Engineer: A glycine in one of the target's loops offers a binder bare backbone, with no side chain in the way. The target is a helix-turn-helix transcriptional regulator from Lactococcus, possibly just one domain, and the binder is a nanobody.

Target: MTKTKLQIMREKKGLTVRELAEKMSENRQWLGNYMAKIEAIEQGASIHCFSDYGIKHLAQVLGCSVDELVEEE

Starting nanobody: EVQLVESGGGLVQPGGSLRLSCAASGFFFSFFYMSWVRQAPGKGLEWIGRINPTGSTKYNPSLQSLVTISRDNSKNTLYLQMNSLRAEDTATYYCARINIKGGLTSDYWGQGTTVTVSS

Here is the predicted structure of the unmutated complex.
């Protein structure tokens, strides 16, 4: 199965799903929501379940560009 | 378990309009691209269009003037509005969930709802 761009970049950074979600969370009460979204995207959900800000934040945490995370339509 | 249940099909006169619904359960509906596909009797599958989590749509160019896809994430429901229906629009209409792995392919399908356009 082809890995999503998000999974590729997360694995390149050496982060688990939980560790990525922790870096995204400025308030631990949102950790579960971030984990659910990351897990879903890696199983084929749309990264657009994150807001535009959230996608930019993912790119910042992963040290990559937004284009490296967003799948072609 | 993922379930998609289409409804709203039936007999409609040429020139009429119809709105189909697709009730989703067993997954986070608001996270996924969703699509509509149809199959006329004795013919292959024809893609109608898709919609992302925030409502951005893309349509089959041959159908885009006749159809509108929308979604209500609070109700886990996908919609297909069809206008100016013709006999050639007679088909079974399917709701499908899109998996972005491997290029926006459908991974789960509903049972379909049948639309018959006849005078």
């Amino acid at each position: 199965m082809t890995k999503t761009k998000l999974q590729i970049m997360r694995e390149k950074k050496g982060l688990t799903v939980r560790e990525l979600a922790e870096k995204m969370s400025e308030n631990r009460q949102w950790l579960g929501n971030y984990m659910a979204k990351i897990e879903a995207i890696e199983q084929g959900a749309s990264i657009h379940c994150f807001s535009d800000y959230g996608i930019k934040h993912l790119a910042q945490v992963l040290g990559c560009s937004v284009d490296e995370l967003v799948e072609e339509e | 378990e993922v379930q998609l249940v289409e409804s709203g099909g039936g007999l409609v006169q040429p020139g009429g309009s119809l709105r189909l619904s697709c009730a989703a359960s067993g997954f986070f509906f608001s996270f996924f691209y969703m699509s509509w596909v149809r199959q006329a009797p004795g013919k292959g599958l024809e893609w109608i269009g898709r919609i992302n989590p925030t409502g951005s749509t893309k349509y089959n160019p041959s159908l885009q003037s006749l159809v509108t896809i929308s979604r209500d994430n609070s109700k886990n429901t996908l919609y297909l509005q069809m206008n100016s229906l013709r006999a050639e629009d007679t088909a079974t209409y399917y709701c499908a969930r899109i998996n972005i792995k491997g290029g926006l392919t459908s991974d789960y399908w509903g049972q379909g709802t049948t639309v018959t356009v006849s005078s």

How do they meet?

Analyst: The structures and binding effects are all predictions, so experiments might show something different. With each chain numbered sequentially, not by an antibody scheme, that glycine is Gly44. It pairs backbones with binder Ile100 in CDR3, while target Ser46 does the same with binder Phe31 in CDR1.

Engineer: Binder Phe29 has no stable contact, and Leu104 rests against target Glu73. What does p.Phe29Ile + p.Leu104Glu do?

Analyst: It is predicted to bind more weakly than the start. Neither new residue holds a contact, and binder Asn99 leaves target Gly44. Repulsion from Glu73 may contribute.

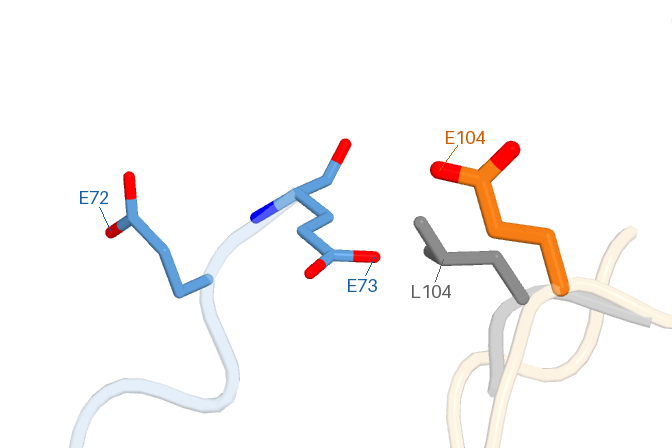
Edit p.Leu104Glu near target Glu72 and Glu73, with the old side chain gray, the new one orange and target residues blue. Dashes in these pictures mark polar contacts in a single prediction; a bond that most other predictions lack is treated as absent in the text.

Engineer: And p.Pro53Ala + p.Ile100Arg? Pro53, in CDR2, touches target Ser46, His48 and Cys49; Ile100 touches target Gly44, Ala45 and Glu71.

Analyst: The calculation strongly disfavors it. No reliable complex emerges, so contacts cannot explain why.

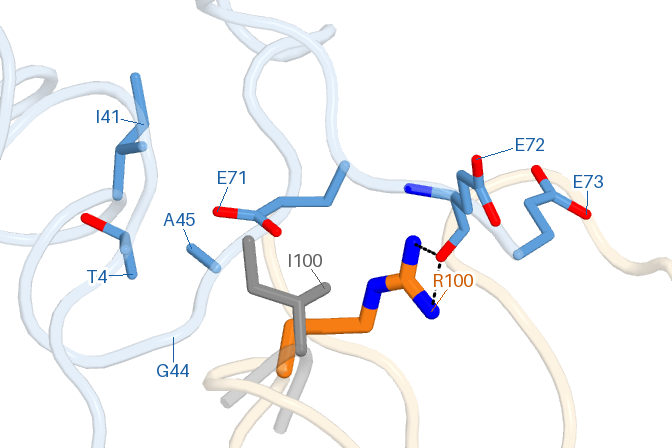
Edit p.Ile100Arg near target Gly44, Ala45 and Glu71.

Engineer: What about p.Ile100Arg + p.Lys101His? Lys101 meets target Thr4, Gln43 and Gly44 and hydrogen-bonds to the Glu42 backbone.

Analyst: Predicted binding is far weaker, and the nanobody's placement is uncertain. Arginine may fit poorly despite the nearby glutamates, but its effect isn't isolated.

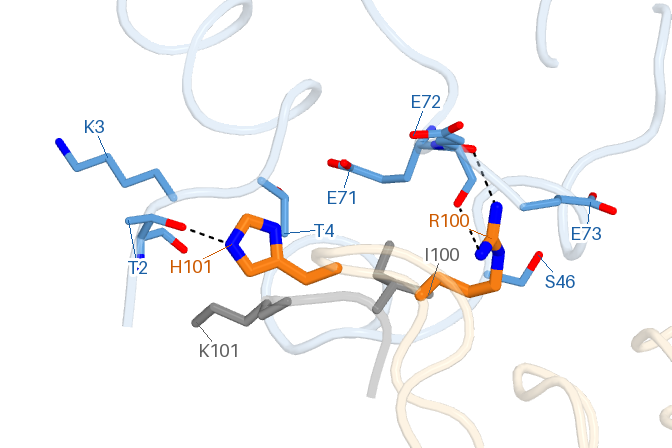
Edits p.Ile100Arg + p.Lys101His near target Thr4 and Glu71.

Engineer: Binder Phe32 covers target Gly44 and Ala45. How does p.Phe32Lys + p.Leu104Tyr fare, also replacing the leucine beside target Glu73?

Analyst: It is heavily disfavored by the calculation, with no dependable arrangement. Burying a charge against that uncharged patch could be costly.

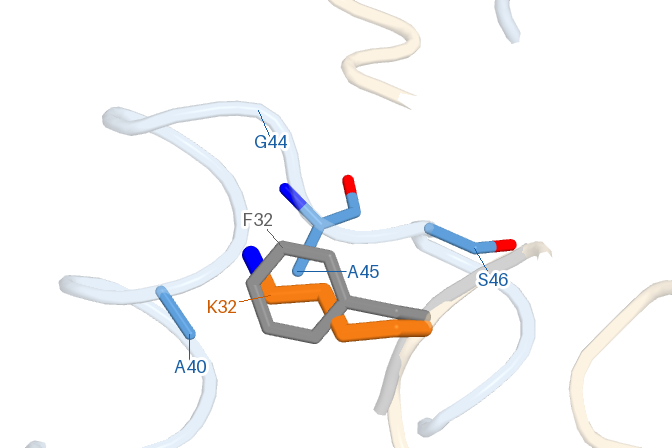
Edit p.Phe32Lys, laid onto the earlier design's pose, near target Gly44 and Ala45.

Engineer: Binder Asn99 touches target Gly44 and hydrogen-bonds to the Gln43 backbone. What happens with p.Asn99Asp + p.Ile100Arg?

Analyst: This variant is predicted to bind far more weakly, and its geometry is unresolved. Arg100 is common to three large setbacks, making it a suspect, though never tested alone.

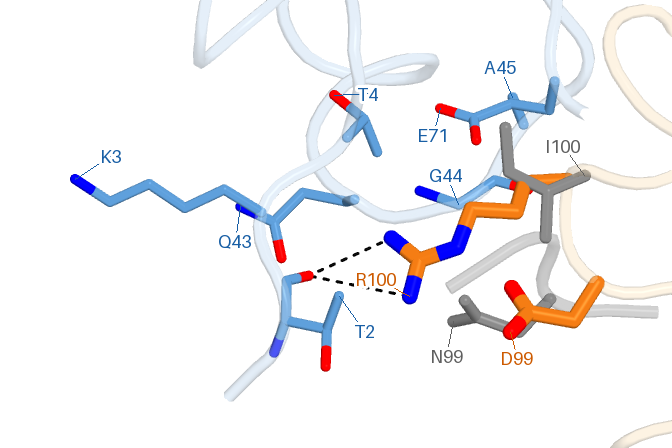
Edits p.Asn99Asp + p.Ile100Arg near target Gln43, Gly44 and Glu71.

Engineer: And p.Ser30Phe + p.Arg50Ser? Ser30 only grazes target Cys49, as Arg50 does target Glu73.

Analyst: The calculation strongly disfavors the pair and cannot place it reliably. Such light contacts explain little, although losing a positive charge near the target's acidic tail might matter.

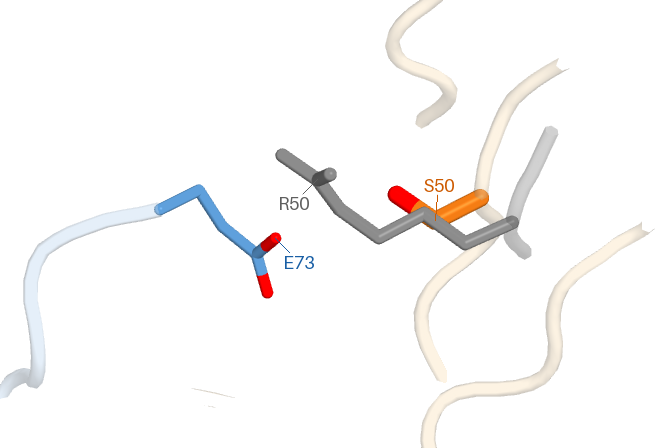
Edit p.Arg50Ser near target Glu73.

Engineer: Binder Phe31 lies against target Ala36, Lys37, Ala40 and Cys49. What about p.Phe31Trp + p.Phe32Val + p.Ile100Gln, which also changes two residues over target Gly44 and Ala45?

Analyst: It is predicted to bind more weakly. Trp31 keeps the same partners and both backbone pairings survive, but Val32 loses Gly44, and Gln100 packs only against Glu71. Thinner nonpolar cover over the loop is a plausible cause, even though binder Tyr33 gains target His48.

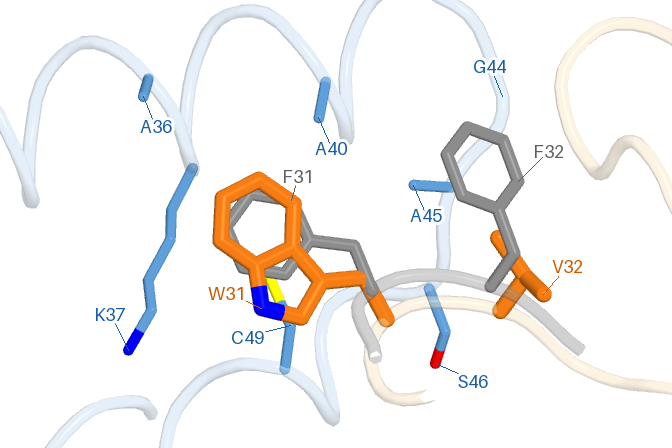
Edits p.Phe31Trp + p.Phe32Val near target Ala36, Ala40, Gly44 and Ala45.

Engineer: Then p.Asn99Leu + p.Ile100Phe, replacing the residues bonded to the backbone of target Gln43 and Gly44?

Analyst: The calculation favors it over the start, and both edits enter the current lead. Leu99 gives up the Gln43 bond but still touches Gly44. Phe100 keeps the backbone pairing and meets target Ser46, Glu71 and Glu73, while binder Tyr33 also reaches Glu73. That broader packing may outweigh the losses, which include binder Phe32 leaving Gly44 and Lys101 leaving target Thr4.

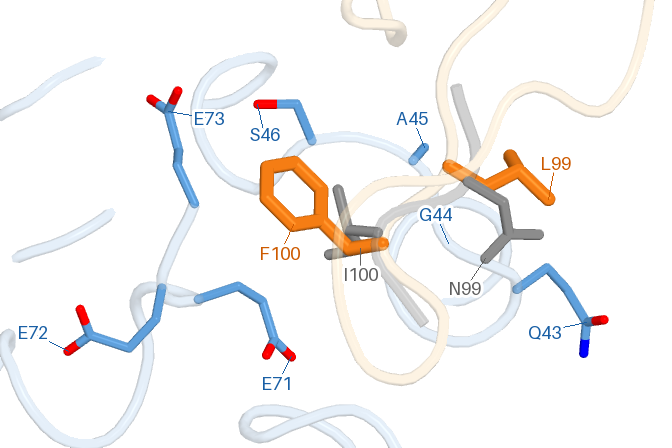
Edits p.Asn99Leu + p.Ile100Phe near target Gly44, Ser46, Glu71 and Glu73.

Engineer: On that lead, what does p.Ser30Met + p.Gly102Ala do? The old residues just brush target Cys49 and Thr2, respectively.

Analyst: Modelled binding is much weaker, with no trustworthy complex. CDR3 may need a backbone shape that glycine allows, but that is conjecture.

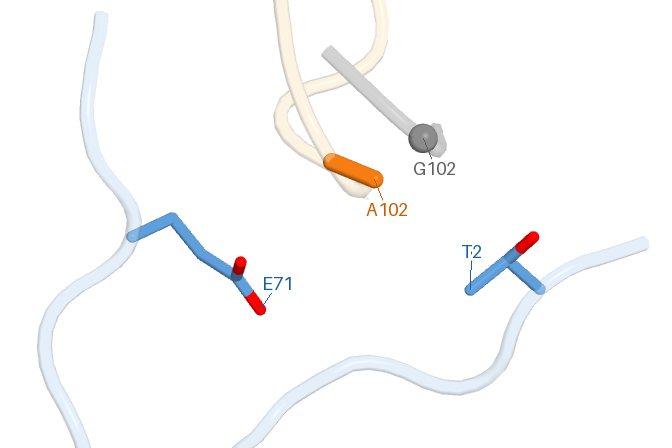
Edit p.Gly102Ala near target Thr2 and Glu71.

Engineer: Binder Arg50 now forms a salt bridge with target Glu73, which Leu104 also touches, and Pro53 keeps its original partners. What of p.Arg50Asn + p.Pro53Ser + p.Leu104Phe?

Analyst: It is strongly disfavored by the calculation, and its placement is unclear. Removing the salt bridge is one possible cause.

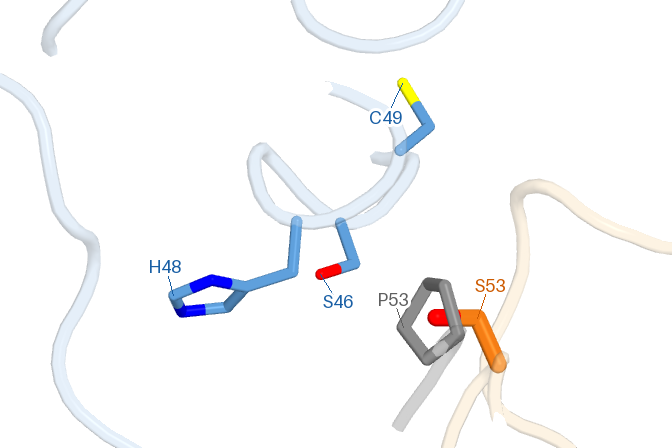
Edit p.Pro53Ser near target Ser46, His48 and Cys49.

Engineer: How about p.Phe32Trp + p.Pro53Val, changing that same proline and a ring that now touches only target Ala45?

Analyst: It is predicted to bind more tightly and becomes the current lead. Trp32 spans target Gln43, Gly44 and Ala45, while Val53 retains only His48. Binder Phe28 gains target Ala36 and Lys101 gains target Thr2 and Thr4, though Tyr33 loses a hydrogen bond to target Glu73. The larger ring may cover the loop better, but neither edit can take sole credit.

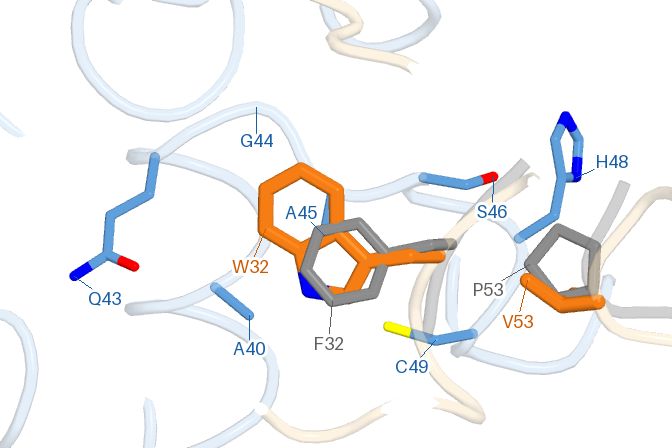
Edits p.Phe32Trp + p.Pro53Val near target Gln43, Gly44, Ala45 and His48.

Engineer: And p.Leu99Gln + p.Phe100Glu + p.Leu104Asn? Between them, the old residues contact target Gly44, Ser46, Glu71 and Glu73.

Analyst: Far weaker binding is predicted, without a credible bound structure. The variant probably suffers from shedding nonpolar surface and bringing an acid toward the acidic tail.

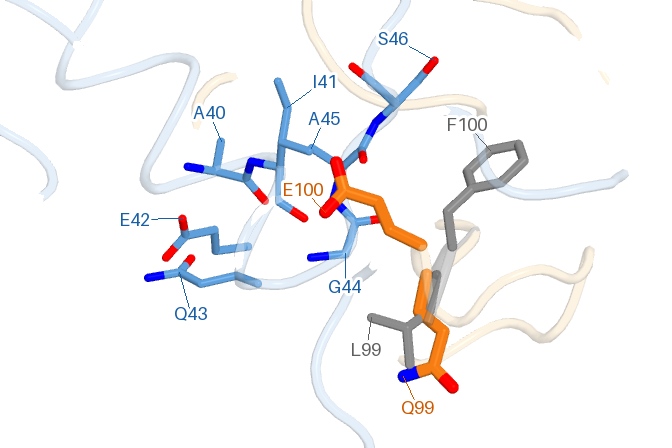
Edits p.Leu99Gln + p.Phe100Glu, laid onto the earlier design's pose, near target Gln43, Gly44 and Ser46.

Engineer: Consider p.Phe31Glu + p.Trp32Gln + p.Leu104His. The old residues sit on the target's helix around Ala40, its glycine loop and Glu73, respectively.

Analyst: The calculation disfavors it by a wide margin and settles on no clear arrangement. Losing both aromatic rings likely removes important packing.

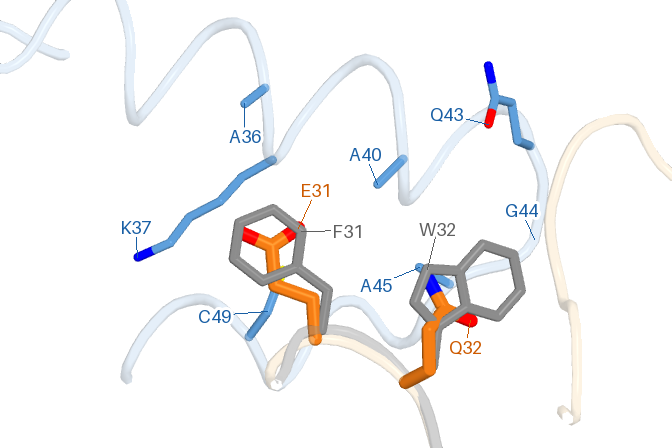
Edits p.Phe31Glu + p.Trp32Gln, laid onto the earlier design's pose, near target Lys37, Ala40 and Gly44.

Engineer: What about p.Tyr33Arg + p.Phe100Ile + p.Asp107Tyr? Tyr33 and Phe100 both touch target Ser46 and Glu73, while Asp107 has no lasting contact.

Analyst: This variant is favored by the calculation, and all three edits carry forward. Arg33 keeps both partners, possibly adding attraction to the acidic tail. The restored Ile100 holds target Gly44, Glu71 and Glu73, and Tyr107 makes no stable contact. Binder Trp32, Val53 and Lys101 gain target Ala40, Ser46 and Gln43, respectively, while Leu99 and Leu104 lose their contacts. The individual contributions are unknown.

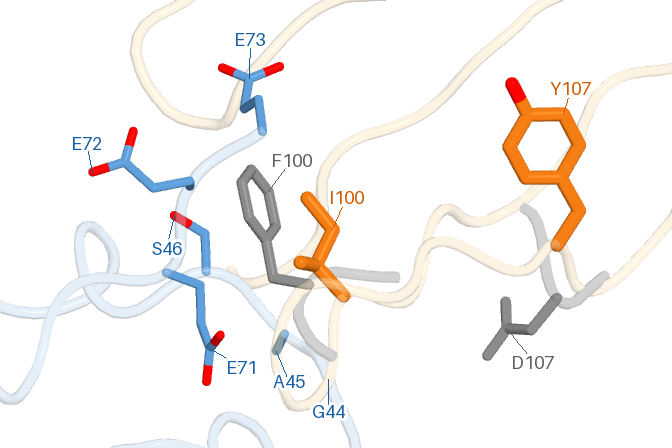
Edits p.Phe100Ile + p.Asp107Tyr, shown with target Gly44, Glu71 and Glu73.

Engineer: And p.Phe31Tyr + p.Arg33Lys, changing the ring on the target helix and the arginine beside target Ser46 and Glu73?

Analyst: It is predicted to bind more weakly than the current lead. Tyr31 preserves its contacts, and Lys33 even forms a salt bridge with Glu73. Binder Trp32 loses target Ala40, but otherwise the contacts offer little explanation.

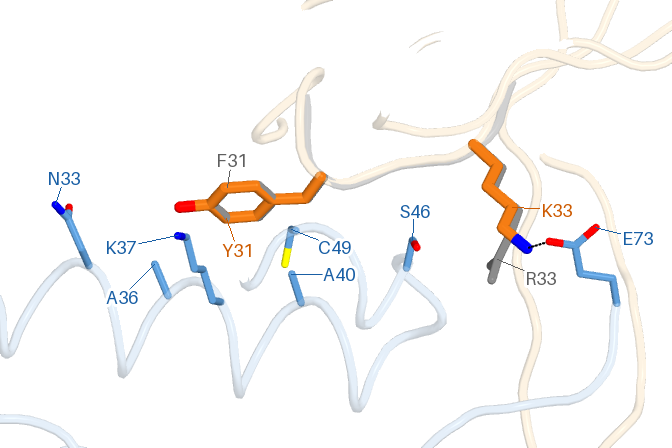
Edits p.Phe31Tyr + p.Arg33Lys near target Ala36, Ala40, Ser46 and Glu73.

Engineer: Binder Phe28 touches target Ala36, and Lys101 lies along target Thr4, Gln43 and Gly44. How does p.Phe28Pro + p.Lys101Tyr do?

Analyst: The calculation disfavors it. Pro28 holds no contact. Tyr101 meets target Thr2, Thr4 and Gln43 and bonds to the Gln43 backbone, but leaves Gly44. The lost packing may outweigh the new bond.

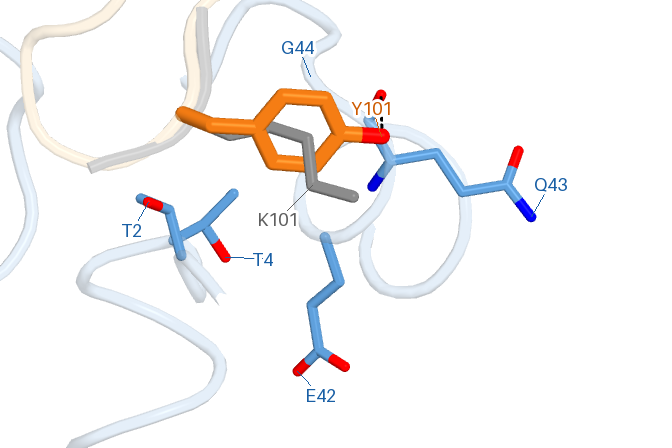
Edit p.Lys101Tyr near target Thr2, Thr4 and Gln43.

Engineer: Which design comes out best overall?

Analyst: The one carrying p.Phe32Trp + p.Tyr33Arg + p.Pro53Val + p.Asn99Leu + p.Asp107Tyr. It is predicted to bind far more tightly than the start, with a confidently modelled interface.

Final nanobody: EVQLVESGGGLVQPGGSLRLSCAASGFFFSFWRMSWVRQAPGKGLEWIGRINVTGSTKYNPSLQSLVTISRDNSKNTLYLQMNSLRAEDTATYYCARILIKGGLTSYYWGQGTTVTVSS

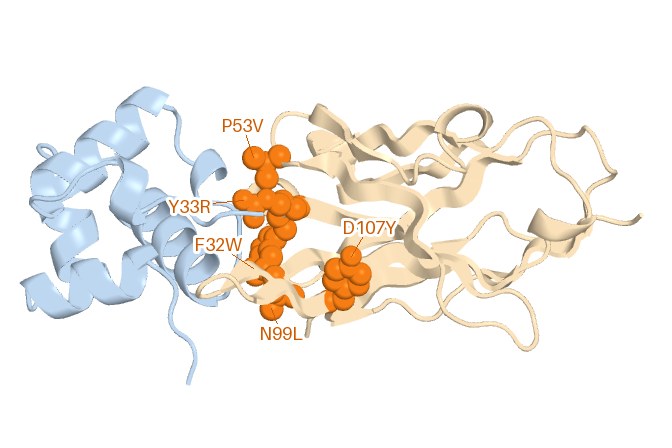
The whole final complex, with the target pale blue, the binder pale orange and side chains that differ from the start as orange spheres.

Engineer: So what does this target want from a binder?

Analyst: The predictions favor backbone pairing surrounded by nonpolar packing. Binder Phe31 pairs with target Ser46 and covers the helix, helped by Phe28, while a large aromatic at binder position 32 covers the glycine loop. Position 100 pairs with target Gly44 and suits a hydrophobic residue, isoleucine or phenylalanine. Binder Val53 provides a compact contact with target Ser46 and His48.

Around that core, they favor arginines at binder positions 33 and 50 beside target Glu73, and Lys101 along target Thr4 and Gln43. Binder Gly102 and Gly103 bond through their backbones to target Glu71, and Gly102 also to target Lys3.

They disfavor variants that put charges at binder positions 31, 32 or 100, add acid near the target's tail, or replace Arg50 or Gly102, and an extra polar bond does not guarantee a predicted gain. Since every variant combines edits, these preferences remain inferences.